Target, Fibrobacter succinogene major domain protein from Prevotella: MELIDLRLPSGTKWAACNIGAEKPTEFGDYFAWGDTSAKNNYVGRTCETYDLDIYSLKMGDYINIRSVLADNYDAAAYILGEGWRVPSGEQAQELIDNCNWEWVPNYGNTEINGRLGISKINGAKIFLPAAGYLQSSNKLMMGDSGGYWTASPNMVASNRAWSIAFDSNVINVFDHGLRYYGYSIRPVFK

Starting minibinder: MKYKLRKLYSTIDPETLEEILEKVKENLEEILEHLKKGRMPVFYGKDEKGNEVYLSFPLREEDPEDGENYELVIAVIDEKNRQTSALFKVEEV

Predicted structure:
């Protein structure tokens, strides 16, 4: 997995591709929050972390002492190995804050739409394809929006977690992604 | 058919939330009719302070024996690009 150095204050480096992708414009695999593998049905009853409050998440070892996904429930750590993580909510917010973001239709003549981030610090680029999301067995909003998990649960709403979410109008870190949604993962390395 | 909103969670300033909810309640039935036709809209606007306001109605996991179960998500993004939100269950009356 190729890394991009955006010269972010934390020293965090971001992967050039989604998990399951070989190119920046490929959608890659989709994961419910806390799952380490893709699956065929994205509903609450197939999502092990769904409706677990913070106490239950800690007692079940789904999240660690820092209140982010533990290694065994972090798809980046599980699939890519040591040093790789699903970004924390703080790491995701760092990326959003330190890049200028453009909506780019047909990026590089690939017919893939998405968000291009240009580091305010060094001008390096990161591309997030508008991979949409999975709900039940349905692919939704492909080409029109993106949802990218963070490792951070919503601390109050037991069915939700923080994600980078975007369309052509907005990109930000939001606290209300439904945990059973199949979202993309853009791993980080630190 | 009439609908009501049951609050599940909010970090939005209470006065701002009430203002947004007044507008949502005026249009809720129309919005839900569009959603039932398979549209997945995100509604965008600004509050009186100029904050960005986003509304979405994600479909909660369906009970196989029940009809559609929508939630209302309200997201408010301030001038420092920070998000607060409120979540409601949409219930038929």
């Amino acid at each position: 997995m190729e890394l991009i150095d955006l010269r972010l204050p934390s020293g965090t480096k971001w992967a050039a591709c989604n998990i399951g992708a070989e190119k920046p414009t490929e959608f890659g695999d989709y994961f419910a929050w806390g799952d380490t593998s893709a699956k065929n049905n994205y509903v609450g009853r197939t999502c092990e972390t769904y409706d677990l409050d913070i106490y239950s998440l800690k007692m079940g070892d789904y999240i660690n002492i820092r209140s982010v996904l533990a290694d065994n429930y972090d798809a980046a750590a599980y699939i890519l190995g040591e040093g790789w993580r699903v970004p924390s909510g703080e790491q995701a917010q760092e990326l959003i804050d330190n890049c200028n973001w453009e909506w780019v239709p047909n990026y590089g003549n690939t017919e893939i739409n998405g968000r291009l981030g240009i580091s305010k610090i060094n001008g390096a680029k990161i591309f997030l394809p508008a991979a949409g999301y999975l709900q039940s067995s349905n692919k939704l909003m492909m080409g029109d929006s993106g949802g990218y998990w963070t490792a951070s649960p919503n601390m109050v709403a037991s069915n939700r977690a923080w994600s980078i979410a975007f369309d052509s109008n907005v990109i930000n870190v939001f606290d209300h992604g439904l945990r059973y949604y199949g979202y993309s993962i853009r791993p980080v390395f630190k | 058919m009439k609908y009501k909103l049951r609050k599940l969670y909010s970090t939005i300033d209470p006065e701002t939330l009430e203002e947004i909810l007044e507008k949502v309640k005026e249009n809720l039935e129309e919005i839900l009719e569009h959603l039932k036709k398979g549209r997945m809209p995100v509604f965008y606007g600004k509050d009186e302070k100029g904050n960005e306001v986003y509304l979405s109605f994600p479909l909660r996991e369906e009970d196989p024996e029940d009809g559609e179960n929508y939630e209302l998500v309200i997201a408010v993004i301030d001038e420092k690009n920070r998000q607060t939100s409120a979540l409601f269950k949409v219930e038929e009356v």

All structures here are computer models, and every effect on binding is predicted from them rather than measured.

## Mutant 1

K25I/P41M/F43Y changes binder Lys25 in helix 1, Pro41 in a loop and Phe43 in strand 2, none in steady contact with the target. These mutations would seem to leave predicted affinity far higher, and the mutant becomes the parent, the design that further mutations build on.

The binder shifts, and Met41 settles against target Ala165, Val170 and Phe174, while Ile25 and Tyr43 make no steady contact. Binder Met40 also gains target Tyr133. A flexible, nonpolar methionine covering a hydrophobic patch is a plausible reason, though its effect is not isolated.

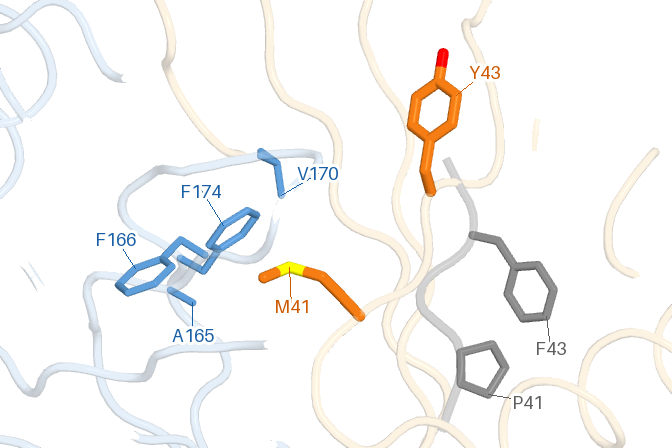
P41M/F43Y with target Ala165, Phe166, Val170 and Phe174, showing old side chains in gray, new ones in orange and target residues in blue. Throughout, dashed lines are the polar contacts of just the one model drawn; the description keeps to bonds found in a majority of the models.

## Mutant 2

R39P/M40G/G67Y alters binder loops: Arg39 grazes target Met141, Met40 rests on target Tyr133, Ser145 and Gly146, and Gly67 has no steady partner. Predicted affinity stays near the parent's baseline, and the parent is kept.

Pro39 lies against target Met141, Gly40 and Tyr67 hold no contact, and binder Glu68 gains target Tyr50 and Leu178. Either Met40's packing is dispensable or the gains offset its loss.

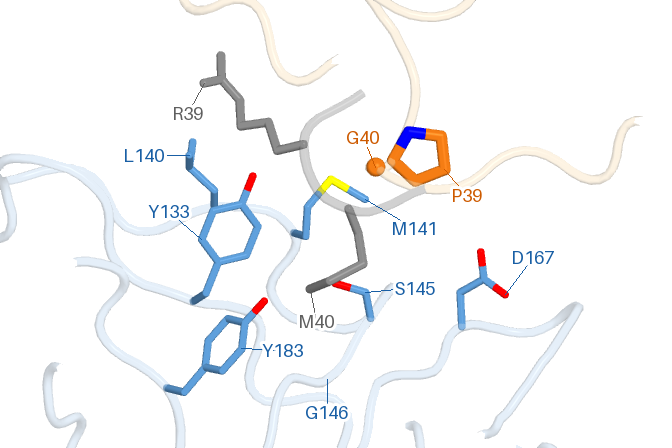
R39P/M40G with target Tyr133, Met141, Ser145 and Gly146.

## Mutant 3

R39F/V73L replaces binder Arg39, beside target Met141, and Val73, which meets target His176 from strand 4. With both in place, the binder is expected to bind far worse.

Phe39 and Leu73 keep those partners, but the binder moves, breaking hydrogen bonds from its Tyr9 and Asn81 to target Asp175 and Asn172. Leucine may be too long for the space beside His176, though Phe39 could also contribute.

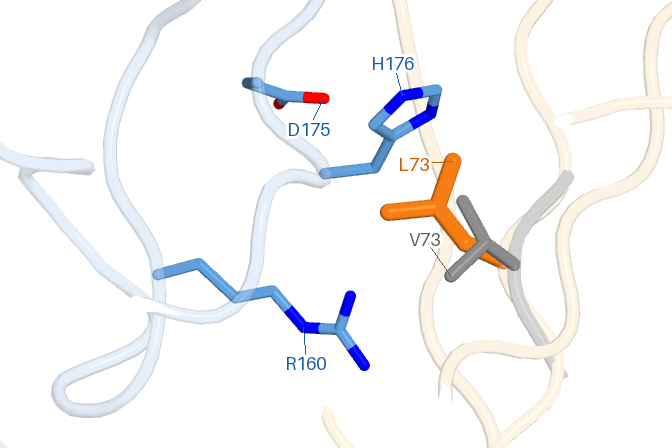
V73L with target Arg160, Asp175 and His176.

## Mutant 4

L59K/G67P changes binder loop residues that lack steady target contacts. Introduce the pair and the result is a large decline in modelled binding.

Lys59 finds no partner, Pro67 only brushes target Tyr50 and Tyr180, and binder Met41 loses target Ala165. Proline may restrict a loop that needs glycine's flexibility, or the added charge may be unwelcome.

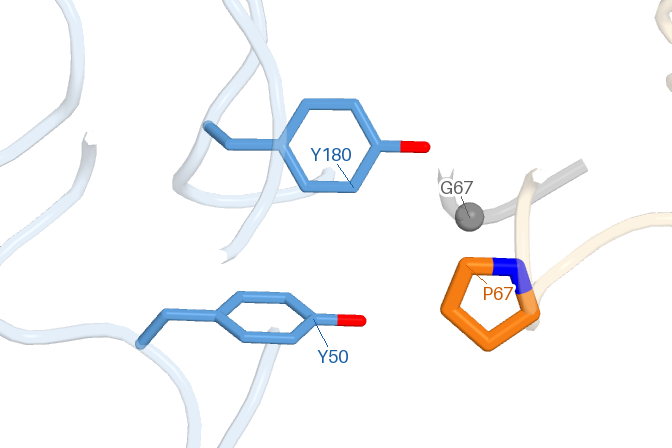
G67P with target Tyr50 and Tyr180.

## Mutant 5

V42F/L59K pairs the same lysine with a change at binder Val42 in strand 2, which also lacks a steady target contact. The predicted effect on binding is strongly unfavorable.

Phe42 gains no contact, and Lys59 skims target Gln135, Tyr180 and Tyr181. Binder Met41 again loses target Ala165. L59K is the shared suspect, but it is not tested alone, and the contacts explain little.

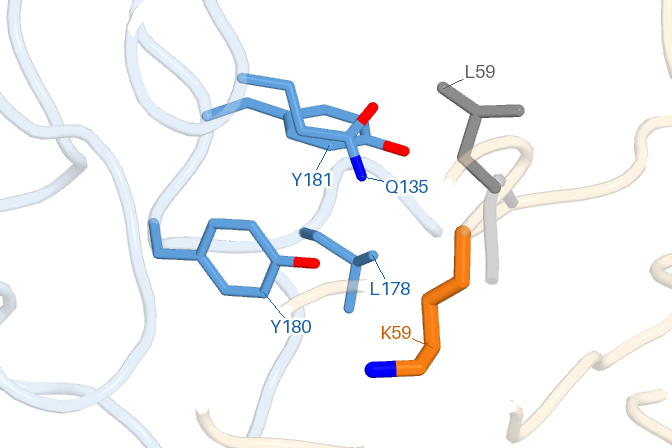
L59K with target Gln135, Tyr180 and Tyr181.

## Mutant 6

R39S/Y54S shortens binder Arg39, near target Met141, and Tyr54, which covers target Val170 from strand 3. Our model suggests that this greatly hinders recognition of the target.

Neither serine holds a contact. Since Arg39 was replaced without net cost in mutant 2, uncovering the nonpolar Val170 is the likelier cause.

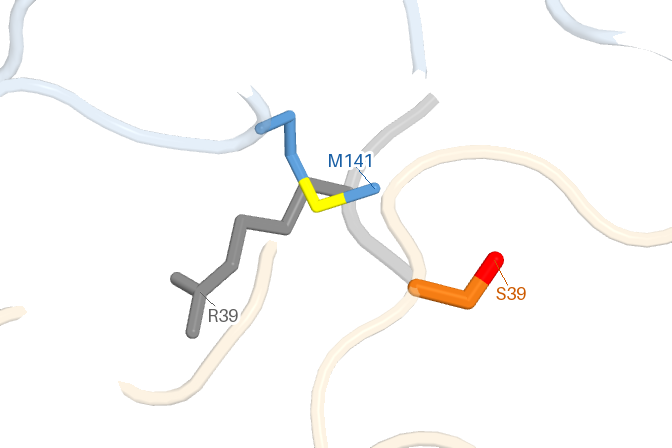
R39S with target Met141.

## Mutant 7

Q83N/S85R alters binder strand 5, where Gln83 lies against target Phe174 and Ser85 hydrogen-bonds to target Asp175. The pair appears to leave predicted affinity far lower.

The binder cannot be placed reliably, so its new contacts are unknown. Asparagine may be too short, and arginine, despite complementing the aspartate's charge, may not fit in serine's space.

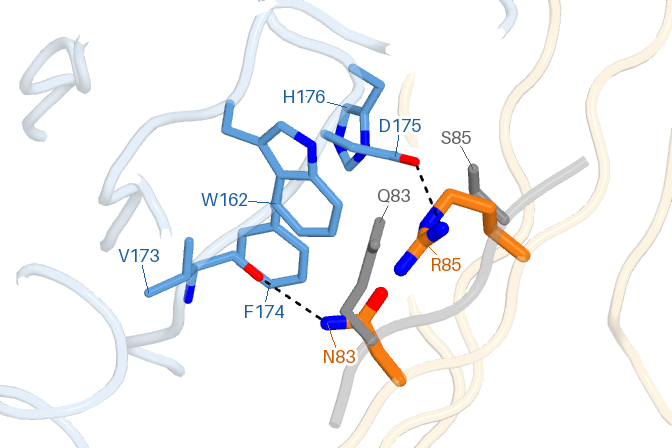
Q83N/S85R with target Phe174, Asp175 and His176.

## Mutant 8

Y54R/V73S/A75E changes binder strands 3 and 4, where Tyr54, Val73 and Ala75 touch target Val170, His176 and Phe174, respectively. Relative to the parent, these mutations sharply lower computed affinity.

No dependable binding arrangement emerges. Charged and polar groups probably suit this face poorly because burying them means stripping away their water.

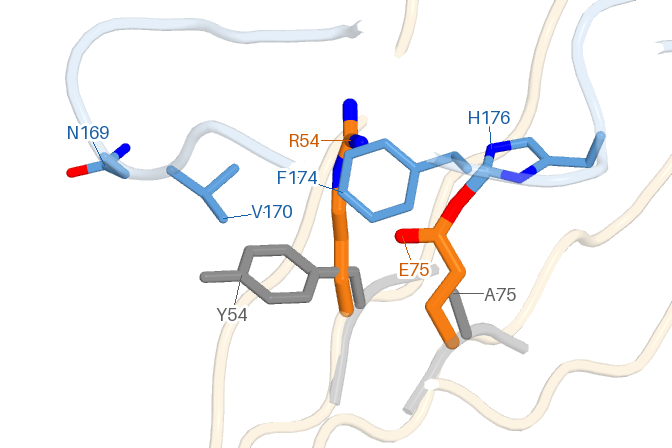
Y54R/A75E with target Val170, Phe174 and His176.

## Mutant 9

M41Q/L59A replaces binder Met41, seated on target Ala165, Val170 and Phe174, and Leu59, which has no steady contact. With these in place, the binder is predicted to bind much worse.

Gln41 keeps Phe174 and hydrogen-bonds to target His176, but leaves Ala165 and Val170. Glutamine is about methionine's size, so the patch seems to need nonpolar character, although L59A may share the blame.

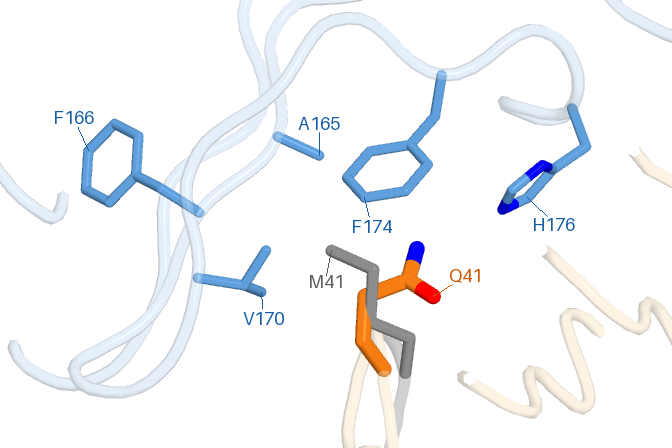
M41Q with target Ala165, Val170, Phe174 and His176.

## Mutant 10

E68N/Q83I changes binder Glu68, a loop residue without a steady partner, and Gln83, against target Phe174. Making both mutations brings a decline in predicted binding.

Ile83 touches target Trp162 and Phe174, Asn68 stays unengaged, and binder Ile77 loses target Asn172. A branched side chain may disturb neighboring packing, or the loss of Glu68's charge may matter.

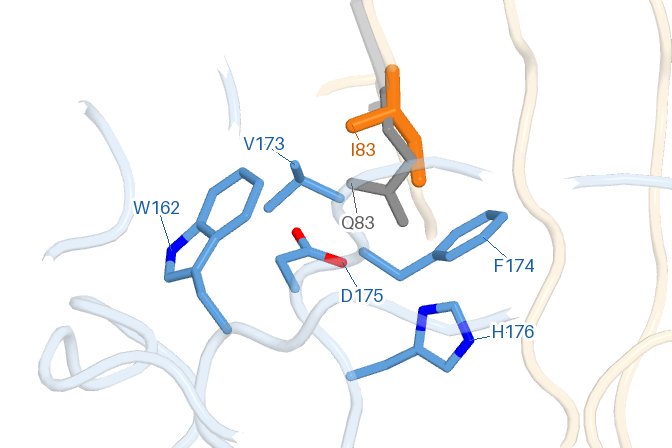
Q83I with target Trp162 and Phe174.

## Mutant 11

R39I/Y54F/S85V alters binder Arg39 near target Met141, Tyr54 on target Val170, and Ser85, hydrogen-bonded to target Asp175. The computed effect on binding is highly unfavorable.

The modelled placement is too uncertain to show contacts. Valine cannot supply serine's side-chain hydrogen bond, a plausible cause, though Tyr54 loses its hydroxyl too.

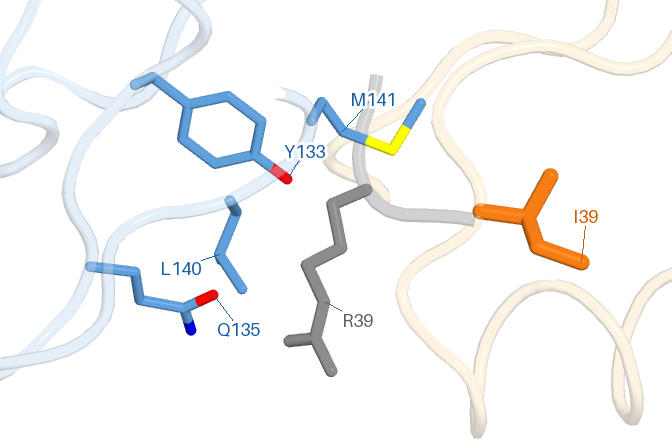
R39I, overlaid on the parent's pose, with target Tyr133, Leu140 and Met141.

## Mutant 12

P58F/Q83N replaces binder loop residue Pro58, which touches target Leu178, and Gln83, on target Phe174. Modelling suggests that the pair severely hinders recognition.

The binder shifts: Phe58 meets target Phe174 and His176, Asn83 retains Phe174, and binder Met41 loses both Ala165 and Phe174. The new ring may displace the methionine from its patch.

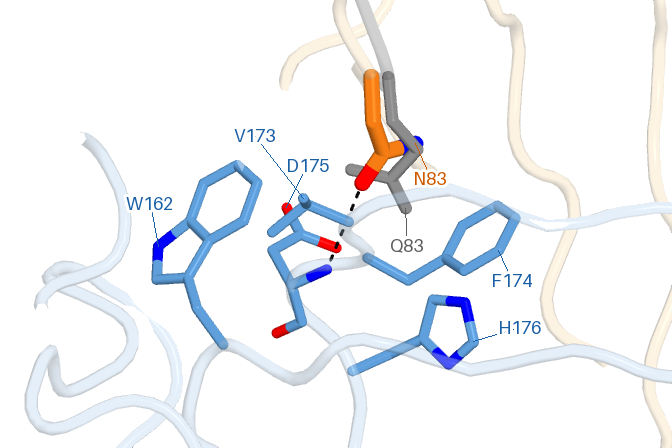
Q83N with target Trp162, Phe174 and Asp175.

## Mutant 13

R39W/Q83W enlarges binder Arg39, beside target Met141, and Gln83, against target Phe174. This would seem to leave modelled affinity much lower.

Trp39 rests on Met141. Trp83 spreads over target Trp162 and Asn172 through Asp175, hydrogen-bonding to the Val173 backbone. However, binder Met41, Ala75 and Ile77 lose target Ala165, Phe174 and Asn172, respectively, so the added bulk probably pries neighboring packing apart.

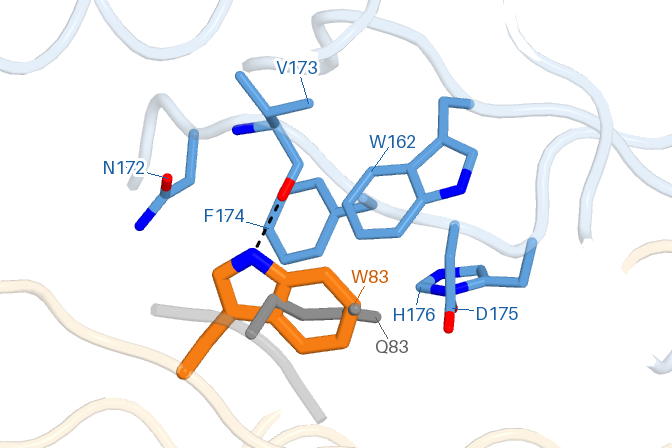
Q83W with target Trp162, Asn172, Val173 and Phe174.

## Mutant 14

D63N/D66S/E71R removes acidic binder residues. In a loop, Asp63 has no steady contact and Asp66 grazes target Tyr180; in strand 4, Glu71 hydrogen-bonds to target Asn159 and forms a salt bridge with target Arg160. Against the parent, predicted affinity falls steeply.

No reliable complex is obtained. Repulsion between binder Arg71 and target Arg160 is a likely contributor.

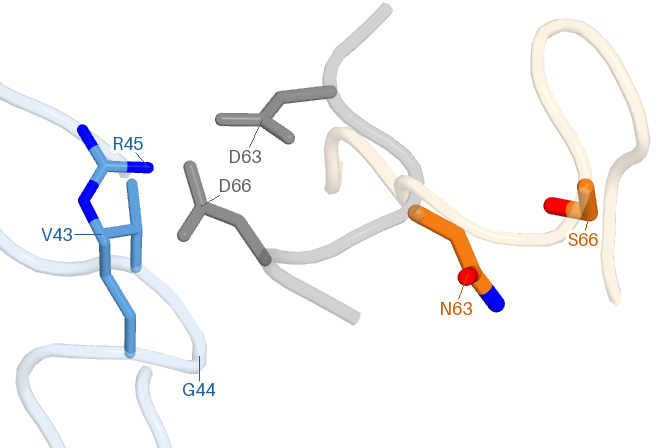
D63N/D66S, overlaid on the parent's pose, with target Val43, Gly44 and Arg45.

## Mutant 15

P14E/R60E changes binder Pro14 in helix 1 and loop residue Arg60, neither steadily touching the target in the parent. With both in place, the binder is expected to bind better, and it becomes the new parent.

Neither glutamate makes a steady contact, but binder Arg39 and Leu59 settle on target Met141, and binder Met41 gains target Phe166. The benefit looks indirect, perhaps arising from loop shape or overall charge.

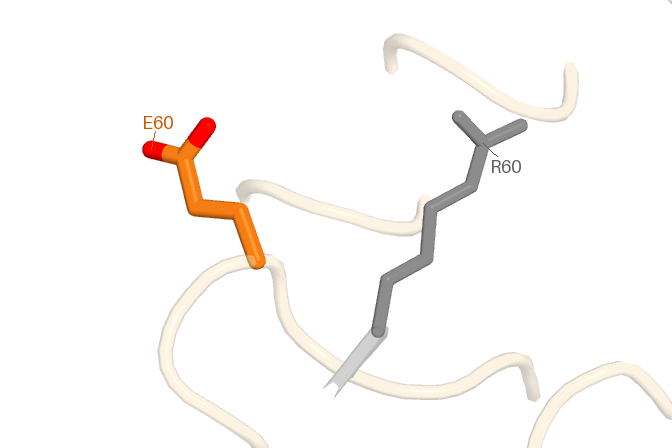
R60E, with no target residue close enough to be drawn.

## Mutant 16

E62K/I77N/Q83H changes binder loop residue Glu62, which hydrogen-bonds to target Tyr133 and Tyr181 and touches Gln135 and Leu140. Binder Ile77, in strand 4, rests on target Asn172 and Phe174, while Gln83 touches Phe174 and hydrogen-bonds to target Asp175. Our model suggests that these mutations greatly hinder recognition.

The binder shifts and Lys62 holds none of the glutamate's contacts. Asn77 and His83 keep Phe174 and hydrogen-bond to Asn172 and Asp175, respectively, so the lost loop anchor is the likeliest cause.

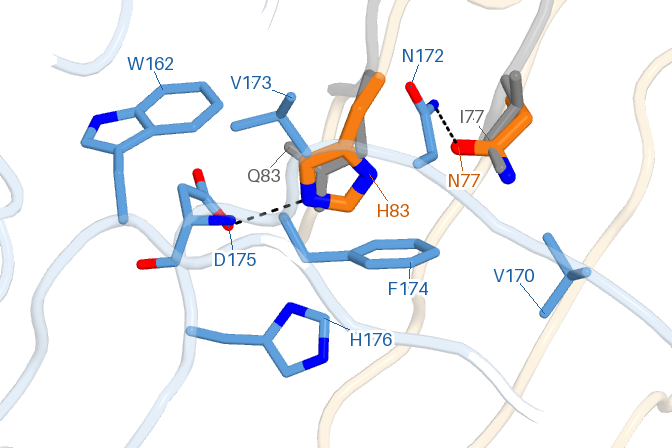
I77N/Q83H with target Trp162, Asn172, Phe174 and Asp175.

## What the predictions favor

The best design is mutant 15, carrying P14E/K25I/P41M/F43Y/R60E and predicted to bind far better than the start.

Final sequence: MKYKLRKLYSTIDEETLEEILEKVIENLEEILEHLKKGRMMVYYGKDEKGNEVYLSFPLEEEDPEDGENYELVIAVIDEKNRQTSALFKVEEV

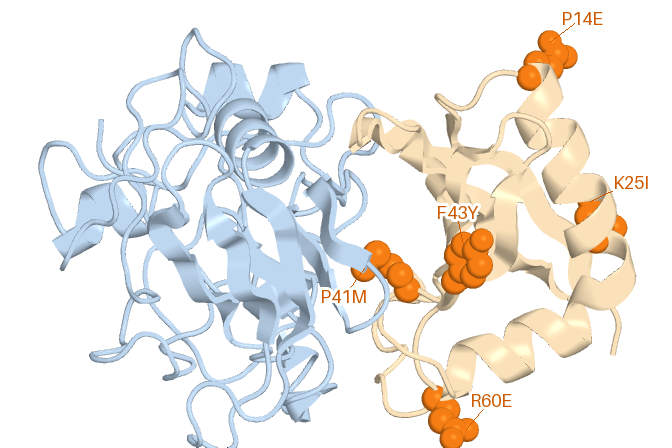
The final complex, with the target pale blue, the binder pale orange and side chains that differ from the start as orange spheres.

The predictions favor nonpolar cover for target Ala165, Phe166, Val170, Phe174 and His176: a flexible methionine at binder position 41, tyrosine at 54, and compact aliphatic residues at 73, 75 and 77. Around this core they favor matched polar partners, with binder Glu71 facing target Arg160, Gln83 and a small Ser85 facing target Asp175, and Glu62 facing target Tyr133 and Tyr181.

Because every mutant combines mutations, these assignments are inferences. The results argue against polar substitutions in the core, extra bulk at binder positions 58, 73 and 83, and positive charge at 59, 62, 71 and 85. A side chain that gains contacts of its own is unlikely to help if its neighbors lose theirs.